# Side-chain replacements in a nanobody against Vsr

The target is the DNA mismatch endonuclease Vsr from Hymenobacteraceae.

Target sequence: MQKPRKKKKKYRLPATPPLTAQERVSKNMRANKSKNTQPEVTLRKALWQAGLRGYRLHWKHAPGKPDICYPGRQLAIYVHGCFWHRCPHCQPALPKSNTTFWEEKFAKNQARDQRHRAQLKAANWQVLVIWECQLQQDLAGCLFAIKALHEGVPDSYSWAA

Starting nanobody, numbered sequentially along the chain: QVQLQQSGGGLVQAGGSLRLSCAASGRIESIIAFGWFRQAPGKEREFVGGINVRSGSATYADSVRGRFTISRDDAKATVYLQMNSLKPEDTAVYYCATVALGDGDYATEGGLIWGQGTQVTVSS

In silico complex, binder last:
């Protein structure tokens, strides 16, 4: 007996409609990798050149597996894509279609970000968030902030006391 | 939070000197470092020098080492940039910045708080 049940329709390639807004955004999300992004690579190279070596990437033993960390200094660094993490500085545009989908997606991302930072804080890690727009505009400032936290005082220190 | 007020700057002939000031106010106990930066027209902002509050040690960019000195007055939460032997290529807007520990949340964005900037112009 022949193959029992599958209808073999002649596949006709209709004129494919353009991607919907949701399909375009979903394609962009899949193309946006969460590791080794261009801003991350830029920062890593700059840290190496500045002598701030010995970092771990997405280190399994740090809560939330921060993009870059210095375990011996308990310093965690996130390099946030502005669209995905909702940068408060450049305030990237919200998608105008599928607003409920996007609101839920961003809320989940922000809740996860907040939860991971809280876990790091509870473990006495210093956490620095660097937005891709800040890195693009002011690499020197980003490096200075990282250097200062890397060399900073673990104890309380009063400037004016 | 922390606020920075800059003073000093201006026009000076090559070979001259200027002193810039950067006074911090607000939650100054959270400050761990001060930095001096500059930005010339059409160029990226560059590091000039900085001081670690704990160690008191200062570091300088190669282009200014030996000519610029950072000092501080801890009672006033103020840092100074003494600029000697000024050259026309030192012409820029100078900014001070601080690195401060987050207000208990570790969510400090960018890590830096900036002063308003002051123009330094060195004529040949």
């Amino acid at each position: 007996m022949q193959k029992p049940r599958k209808k073999k329709k002649k596949y006709r390639l209709p004129a494919t409609p353009p991607l919907t807004a949701q399909e375009r955004v979903s394609k962009n999300m899949r193309a946006n990798k969460s590791k080794n992004t261009q801003p991350e690579v830029t920062l890593r190279k700059a840290l190496w050149q500045a002598g701030l070596r010995g970092y771990r990437l997405h280190w399994k033993h740090a809560p939330g597996k921060p993009d870059i960390c210095y375990p011996g200094r308990q310093l965690a660094i996130y390099v946030h894509g502005c669209f995905w993490h909702r940068c408060p500085h450049c305030q990237p545009a919200l998608p105008k279609s599928n607003t409920t989908f996007w609101e839920e997606k961003f809320a989940k991302n922000q809740a996860r970000d907040q939860r991971h930072r809280a876990q790091l804080k509870a473990a006495n890690w210093q956490v620095l968030v660097i937005w891709e727009c800040q890195l693009q505009q002011d690499l020197a400032g980003c490096l200075f902030a990282i250097k200062a936290l890397h060399e900073g005082v673990p104890d309380s220190y009063s400037w004016a006391a | 939070q922390v606020q920075l007020q800059q003073s000093g700057g201006g026009l000076v002939q090559a070979g001259g000197s200027l002193r810039l000031s950067c006074a911090a106010s607000g939650r100054i106990e959270s400050i761990i470092a001060f930095g001096w930066f500059r930005q010339a027209p059409g160029k990226e902002r560059e590091f000039v020098g900085g001081i670690n509050v704990r160690s008191g040690s200062a570091t300088y960019a190669d282009s200014v080492r030996g000519r610029f000195t950072i000092s501080r007055d801890d009672a006033k939460a103020t840092v100074y940039l003494q600029m000697n032997s000024l050259k026309p290529e030192d012409t820029a807007v100078y900014y001070c910045a601080t690195v401060a520990l987050g207000d208990g949340d570790y969510a400090t964005e960018g890590g830096l708080i900036w002063g308003q900037g002051t123009q330094v112009t060195v004529s040949s």

All structures and binding outcomes here are computed predictions, not laboratory measurements.

## Ile32Leu/Val53Ile/Glu109Leu

Does this variant raise, lower or preserve binding relative to the reference, the best design so far?

Result: It lowers predicted binding sharply. In CDR3, Leu109 gains packing on target Leu128, Ile130 and Ala145. However, the binder shifts: CDR1 residue 32 loses target Ala148, and CDR2 residue 53 loses target Tyr157. The new hydrophobic contacts apparently cannot compensate.

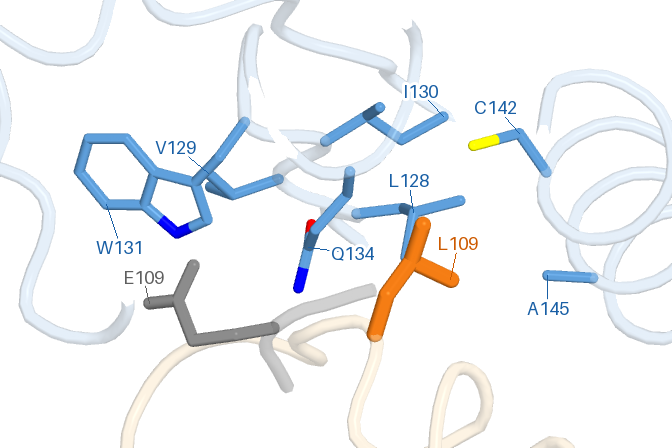
Glu109Leu near target Leu128, Ile130 and Ala145, with the old side chain gray, the new one orange and target residues blue. Only one of the repeated predictions is pictured each time, with dashes for its possible hydrogen bonds; the text counts only contacts that most of the models share.

## Ala33Gly/Gly104Ala/Leu112Trp

Which way does affinity move with these replacements?

Result: Downward, in the prediction. Lacking a methyl group, CDR1 Gly33 loses target Phe144, as does framework Phe37 when the binder moves. In CDR3, bulky Trp112 reaches only leucine's existing partners, target Gly141, Phe144 and Ala145, while Ala104 adds little. Poorer coverage of Phe144 may contribute.

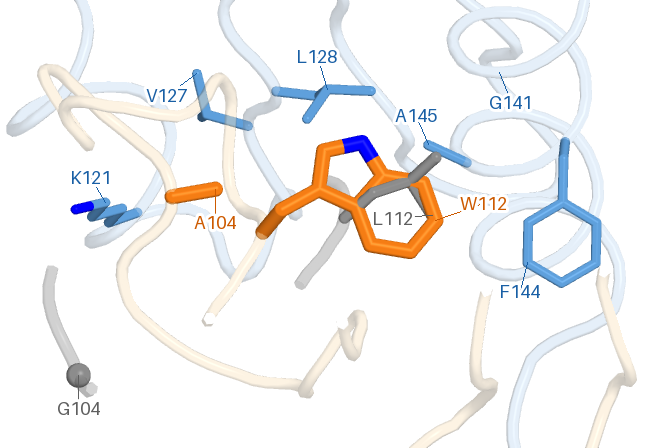
Leu112Trp and Gly104Ala with target Lys121, Val127, Gly141, Phe144 and Ala145.

## Ile32Leu/Ala107Glu/Leu112Gly

If we swap in this variant, does the binder hold on differently?

Result: Yes, its predicted hold is much weaker. The binder repositions, Leu32 trades target Ala148 for Val153, and CDR3 Glu107 only grazes the target. Gly112 gives up all packing on the target's Gly141–Ala145 helical stretch, plausibly leaving a hydrophobic patch uncovered.

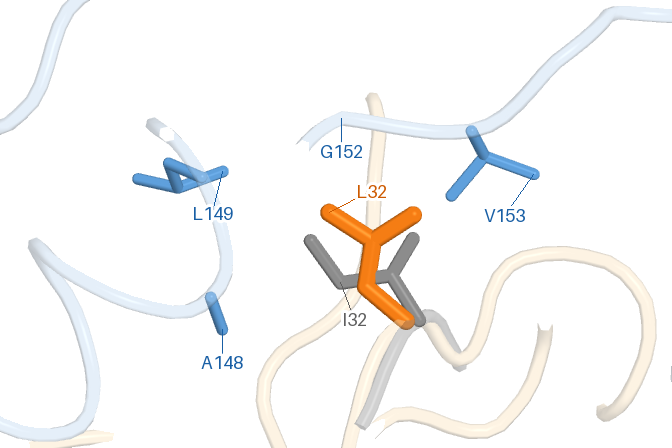
Ile32Leu beside target Ala148, Leu149 and Val153.

## Tyr106Arg/Gly110Ala

Can this pair be regarded as beneficial for engaging the target?

Result: Yes, it improves predicted binding and becomes the reference. Arg106 makes no lasting contact, but Ala110 packs on target Leu128, Ile130 and Cys142, where glycine hardly touched. In the shifted arrangement, binder Ala110 and Thr108 both form backbone hydrogen bonds with target Val129. Settling CDR3 against this strand may explain the gain.

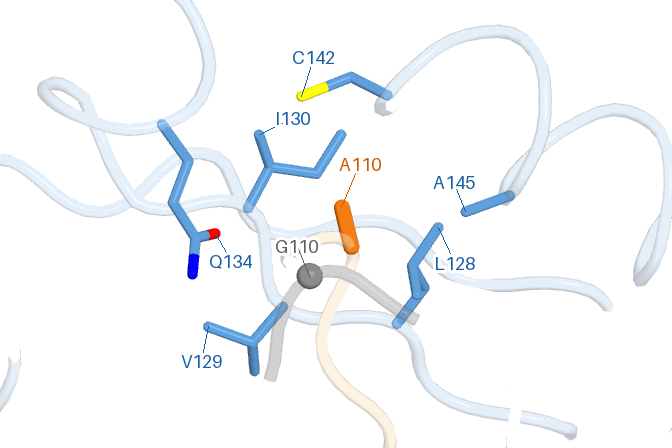
Gly110Ala among target Leu128, Val129, Ile130 and Cys142.

## Glu109Tyr/Gly111Leu/Leu112Phe

What do these CDR3 replacements do to affinity?

Result: They greatly reduce predicted affinity. Tyr109 loses glutamate's hydrogen bonds to target His89 and Trp131, and Leu111 loses glycine's backbone bond to target Gln134. Phe112 still packs, but the binder moves. Three larger side chains may be too much for this stretch.

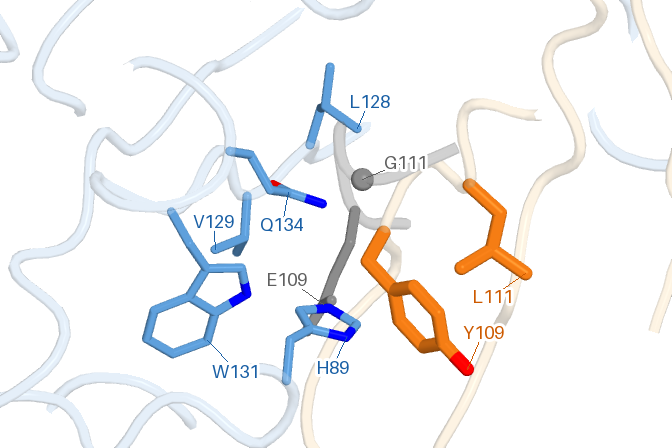
Glu109Tyr and Gly111Leu near target His89, Trp131 and Gln134.

## Ser30Arg/Asn52Arg/Thr108Gly

Does this variant raise, lower or preserve binding?

Result: It roughly preserves predicted binding, so the reference stays. CDR1 Arg30 packs on target Tyr157. CDR2 Arg52 turns a hydrogen bond with target Glu151 into a salt bridge and bonds to the backbone of target Ala148 and Gly152. CDR3 Gly108, however, loses threonine's packing on target Leu128. Gains and losses may cancel.

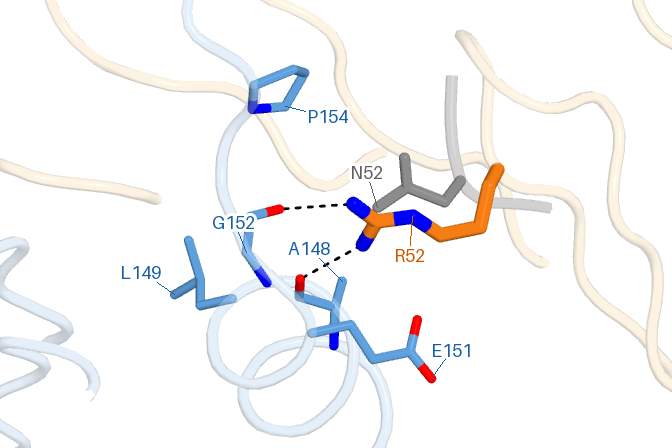
Asn52Arg beside target Ala148, Glu151 and Gly152.

## Glu29Lys/Ser30Arg/Ile32Leu

In which direction do these CDR1 replacements move affinity?

Result: Neither; predicted affinity stays about level, and the reference is kept. Lys29 gains a backbone hydrogen bond with target Trp159, while Arg30 only brushes Tyr157. As the binder shifts, Leu32 leaves target Ala148 and Leu149 for Val153 and Tyr157. Leu32 is thus tolerated here and cannot simply be blamed for the earlier declines.

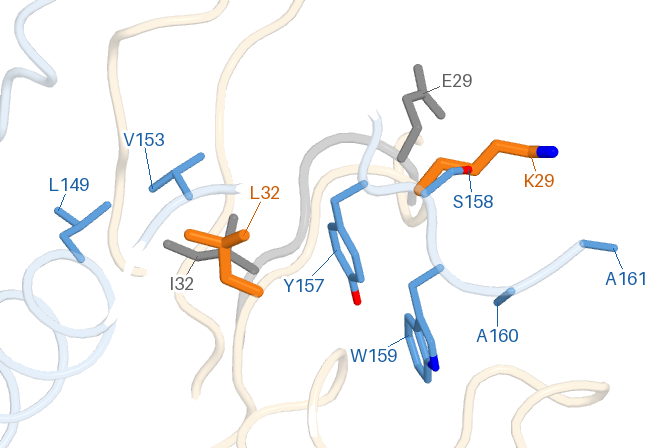
Ile32Leu and Glu29Lys with target Leu149, Val153, Tyr157 and Trp159.

## Ser30Arg/Ile31Leu/Asn52Arg

With this variant swapped in, does the binder's grip change?

Result: Yes, the modelled grip improves, making this the reference. Arg52 again pairs with target Glu151 and bonds to the backbone of Ala148 and Gly152. Arg30 and Leu31 touch only lightly, and residue 31 loses its backbone bond to target Tyr157. The binder shifts, bringing CDR3 onto target Gln126. Both arginines brought no net gain alongside Thr108Gly, so keeping Thr108 or adding Leu31 may matter.

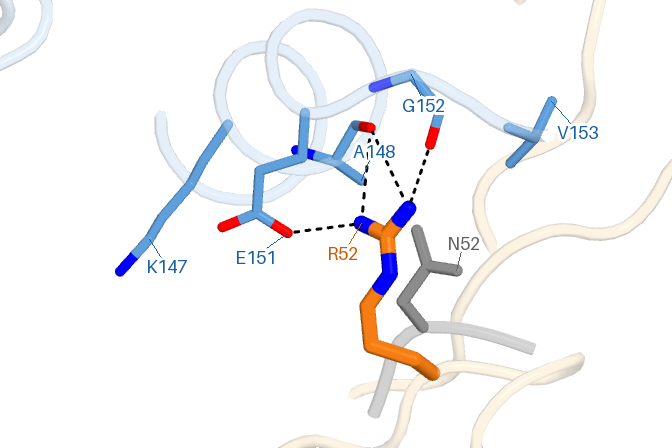
Asn52Arg with target Lys147, Ala148, Glu151 and Gly152.

## Arg54Phe/Leu101Glu/Gly102Asn

Are these replacements beneficial for target engagement?

Result: Yes, predicted binding improves, and this becomes the reference. CDR2 Phe54 extends arginine's contact with target Pro154 to Val153 and Tyr157, a hydrophobic surface suited to a ring. In CDR3, Glu101 keeps target Gln126 but loses Val153. Asn102 adds packing on target Lys121 and Gln126, and its amide bonds to the backbone of Trp125 and Val127. Phe54 and Asn102 both look useful, though neither is tested alone.

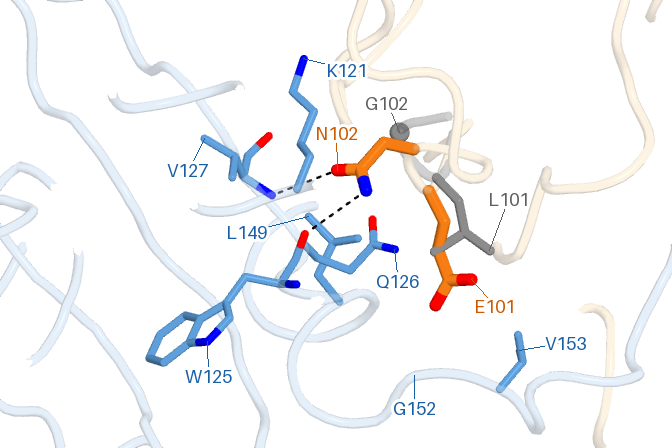
Leu101Glu and Gly102Asn near target Lys121, Trp125, Gln126 and Val127.

## Phe54Tyr/Leu112Gly

What effect does this pair have on affinity?

Result: It reduces predicted affinity. The more polar Tyr54 keeps target Pro154 and Tyr157 but loses Val153. Gly112 has no side chain to cover target Gly141 and Ala145. Either loss of packing could be responsible.

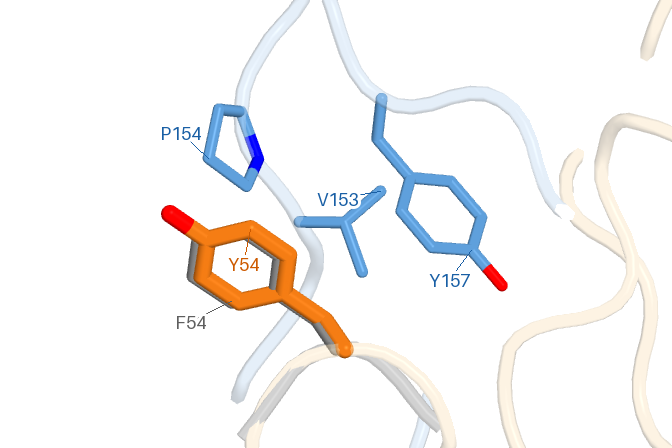
Phe54Tyr against target Val153, Pro154 and Tyr157.

## Arg30Asn/Asn102Leu/Gly104Ser

Is binding raised, lowered or preserved in this variant?

Result: Predicted binding is lowered substantially. The shorter Asn30 loses arginine's hydrogen bonds to the backbone of target Asp155 and Tyr157. Leu102 resembles asparagine in size but has no amide, and its contacts with target Lys121 and Trp125–Val127 vanish. Ser104 gains packing on Lys121, apparently too little to replace those polar anchors.

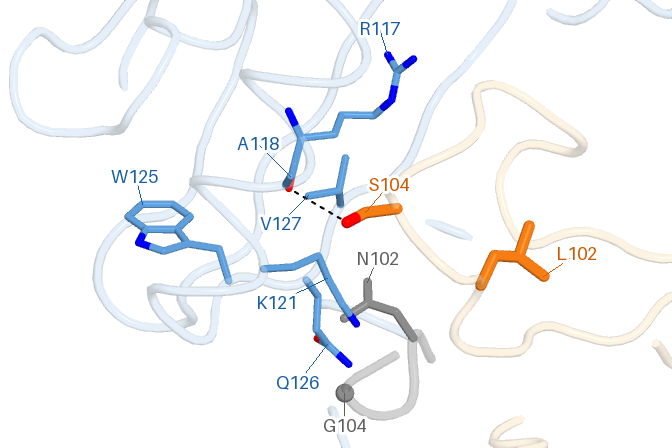
Asn102Leu and Gly104Ser near target Lys121, Trp125, Gln126 and Val127.

## Arg52Lys/Asp105Asn/Leu112Tyr

Where does affinity go with these replacements?

Result: Downward, as computed. Lys52 keeps the salt bridge to target Glu151 but loses packing on Ala148, suggesting arginine offers more than charge. CDR3 residue 105 remains peripheral. Tyr112 keeps leucine's contacts and adds a hydrogen bond to the backbone of target Gly141, so the contacts explain the decline only partly.

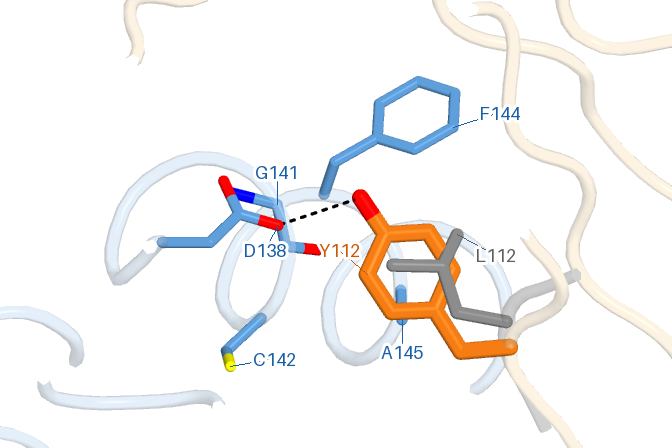
Leu112Tyr beside target Gly141, Phe144 and Ala145.

## Phe54Gly/Glu101Trp/Ala110Arg

If we use this variant, does the binder hold on any differently?

Result: Yes, it is predicted to hold less well. Trp101 adds packing on target Leu149, Gly152 and Val153, but Gly54 surrenders the ring's contacts. Arg110 turns to target Gln134, losing alanine's backbone bond with Val127 and packing on Leu149. A long, charged side chain may fit poorly against this strand.

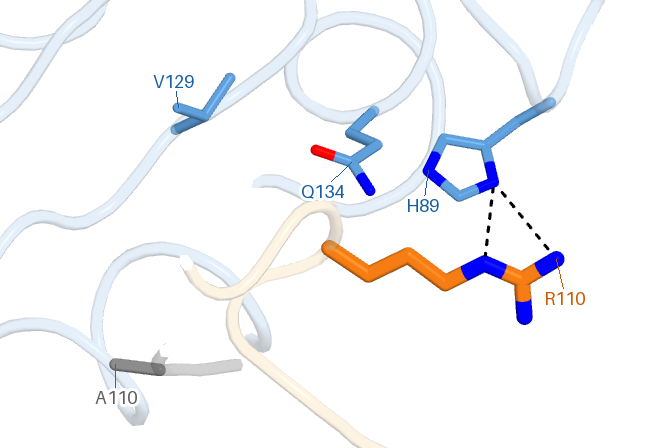
Ala110Arg near target His89, Val129 and Gln134, with the old binder overlaid on the new pose.

## Ile28Tyr/Leu31Tyr/Arg52Val

Can this combination be considered beneficial?

Result: No, it is strongly detrimental to predicted binding. In CDR1, Tyr31 keeps packing on target Trp159, but Tyr28 loses it, and binder Glu29 loses its backbone bond there. Short, uncharged Val52 cannot form the salt bridge to target Glu151. Disrupting both sites probably accounts for the large drop.

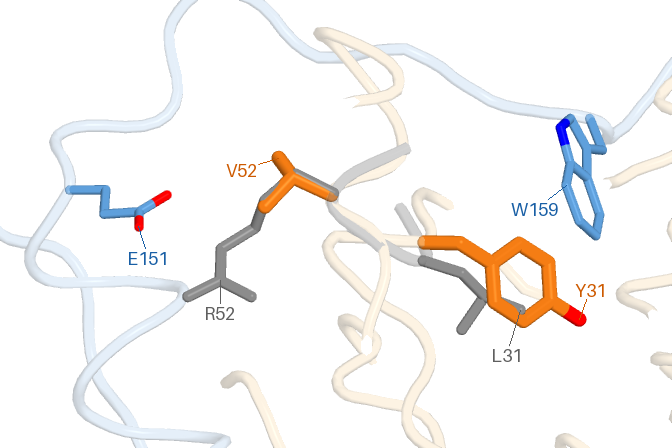
Arg52Val and Leu31Tyr with target Glu151 and Trp159, the old binder overlaid on the new pose.

## Asp105Asn/Ala107Val

How does this CDR3 pair affect affinity?

Result: It reduces predicted affinity. Neither position makes firm contact before or after. However, binder Arg106 and Thr108 lose their backbone hydrogen bonds to target Lys121, and Glu109 stops packing on target Arg117. The effect may be indirect, through loop shape.

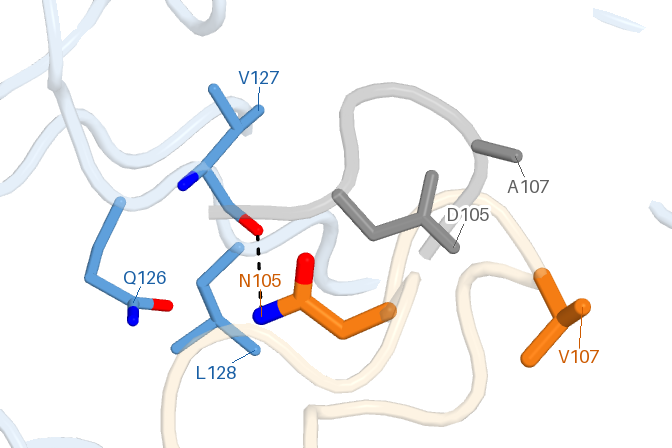
Asp105Asn and Ala107Val near target Gln126, Val127 and Leu128, with the old binder overlaid on the new pose.

## Leu31Tyr/Phe34Asn/Phe54Gly

Do these replacements raise, lower or preserve binding?

Result: They lower predicted binding. Tyr31 still packs on target Trp159, but the small, polar Asn34 in CDR1 loses phenylalanine's packing there. Gly54 abandons target Val153, Pro154 and Tyr157. The binder shifts, and its Glu29 and Arg30 lose their bonds to the target backbone. The two removed rings may help seat this region.

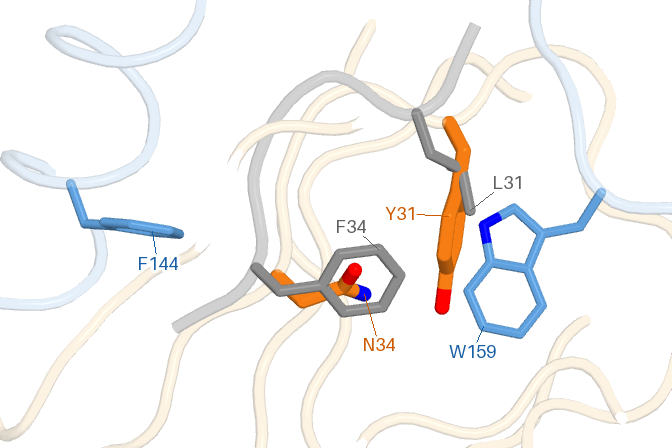
Leu31Tyr and Phe34Asn near target Phe144 and Trp159.

## What this target wants from a binder

The best design carries Ser30Arg/Ile31Leu/Asn52Arg/Arg54Phe/Leu101Glu/Gly102Asn/Tyr106Arg/Gly110Ala. It is predicted to bind far better than the starting nanobody, and its interface is modelled with confidence.

Final sequence: QVQLQQSGGGLVQAGGSLRLSCAASGRIERLIAFGWFRQAPGKEREFVGGIRVFSGSATYADSVRGRFTISRDDAKATVYLQMNSLKPEDTAVYYCATVAENDGDRATEAGLIWGQGTQVTVSS

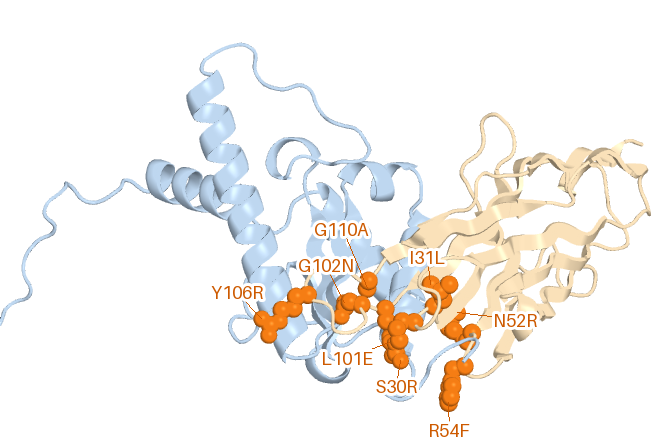
The final complex, with the target pale blue, the binder pale orange and side chains that differ from the start as orange spheres.

The predictions favor hydrophobic cover for the target's Ala140–Leu149 helix, supplied by binder Ile32, Ala33, Phe37, Phe47, Val99 and Leu112. They also favor nonpolar packing on the target's C-terminal loop: binder Ile28, Leu31, Phe34 and Val53 around Trp159, and Phe54 across Val153, Pro154 and Tyr157.

The favored polar anchors are binder Arg52 against target Glu151, Arg30 against the backbone of target Asp155 and Tyr157, and Asn102 against the backbone of target Trp125 and Val127. CDR3 does best with a small Ala110 beside the target's strand, Glu109 paired with target Arg117, and a shape that preserves backbone bonds to target Lys121.

The predictions disfavor variants that remove the rings at binder positions 34 and 54, strip away the polar anchors, enlarge Ala110, or replace Leu112 with glycine or an aromatic residue. Every variant combines replacements, so these preferences for individual positions remain inferences.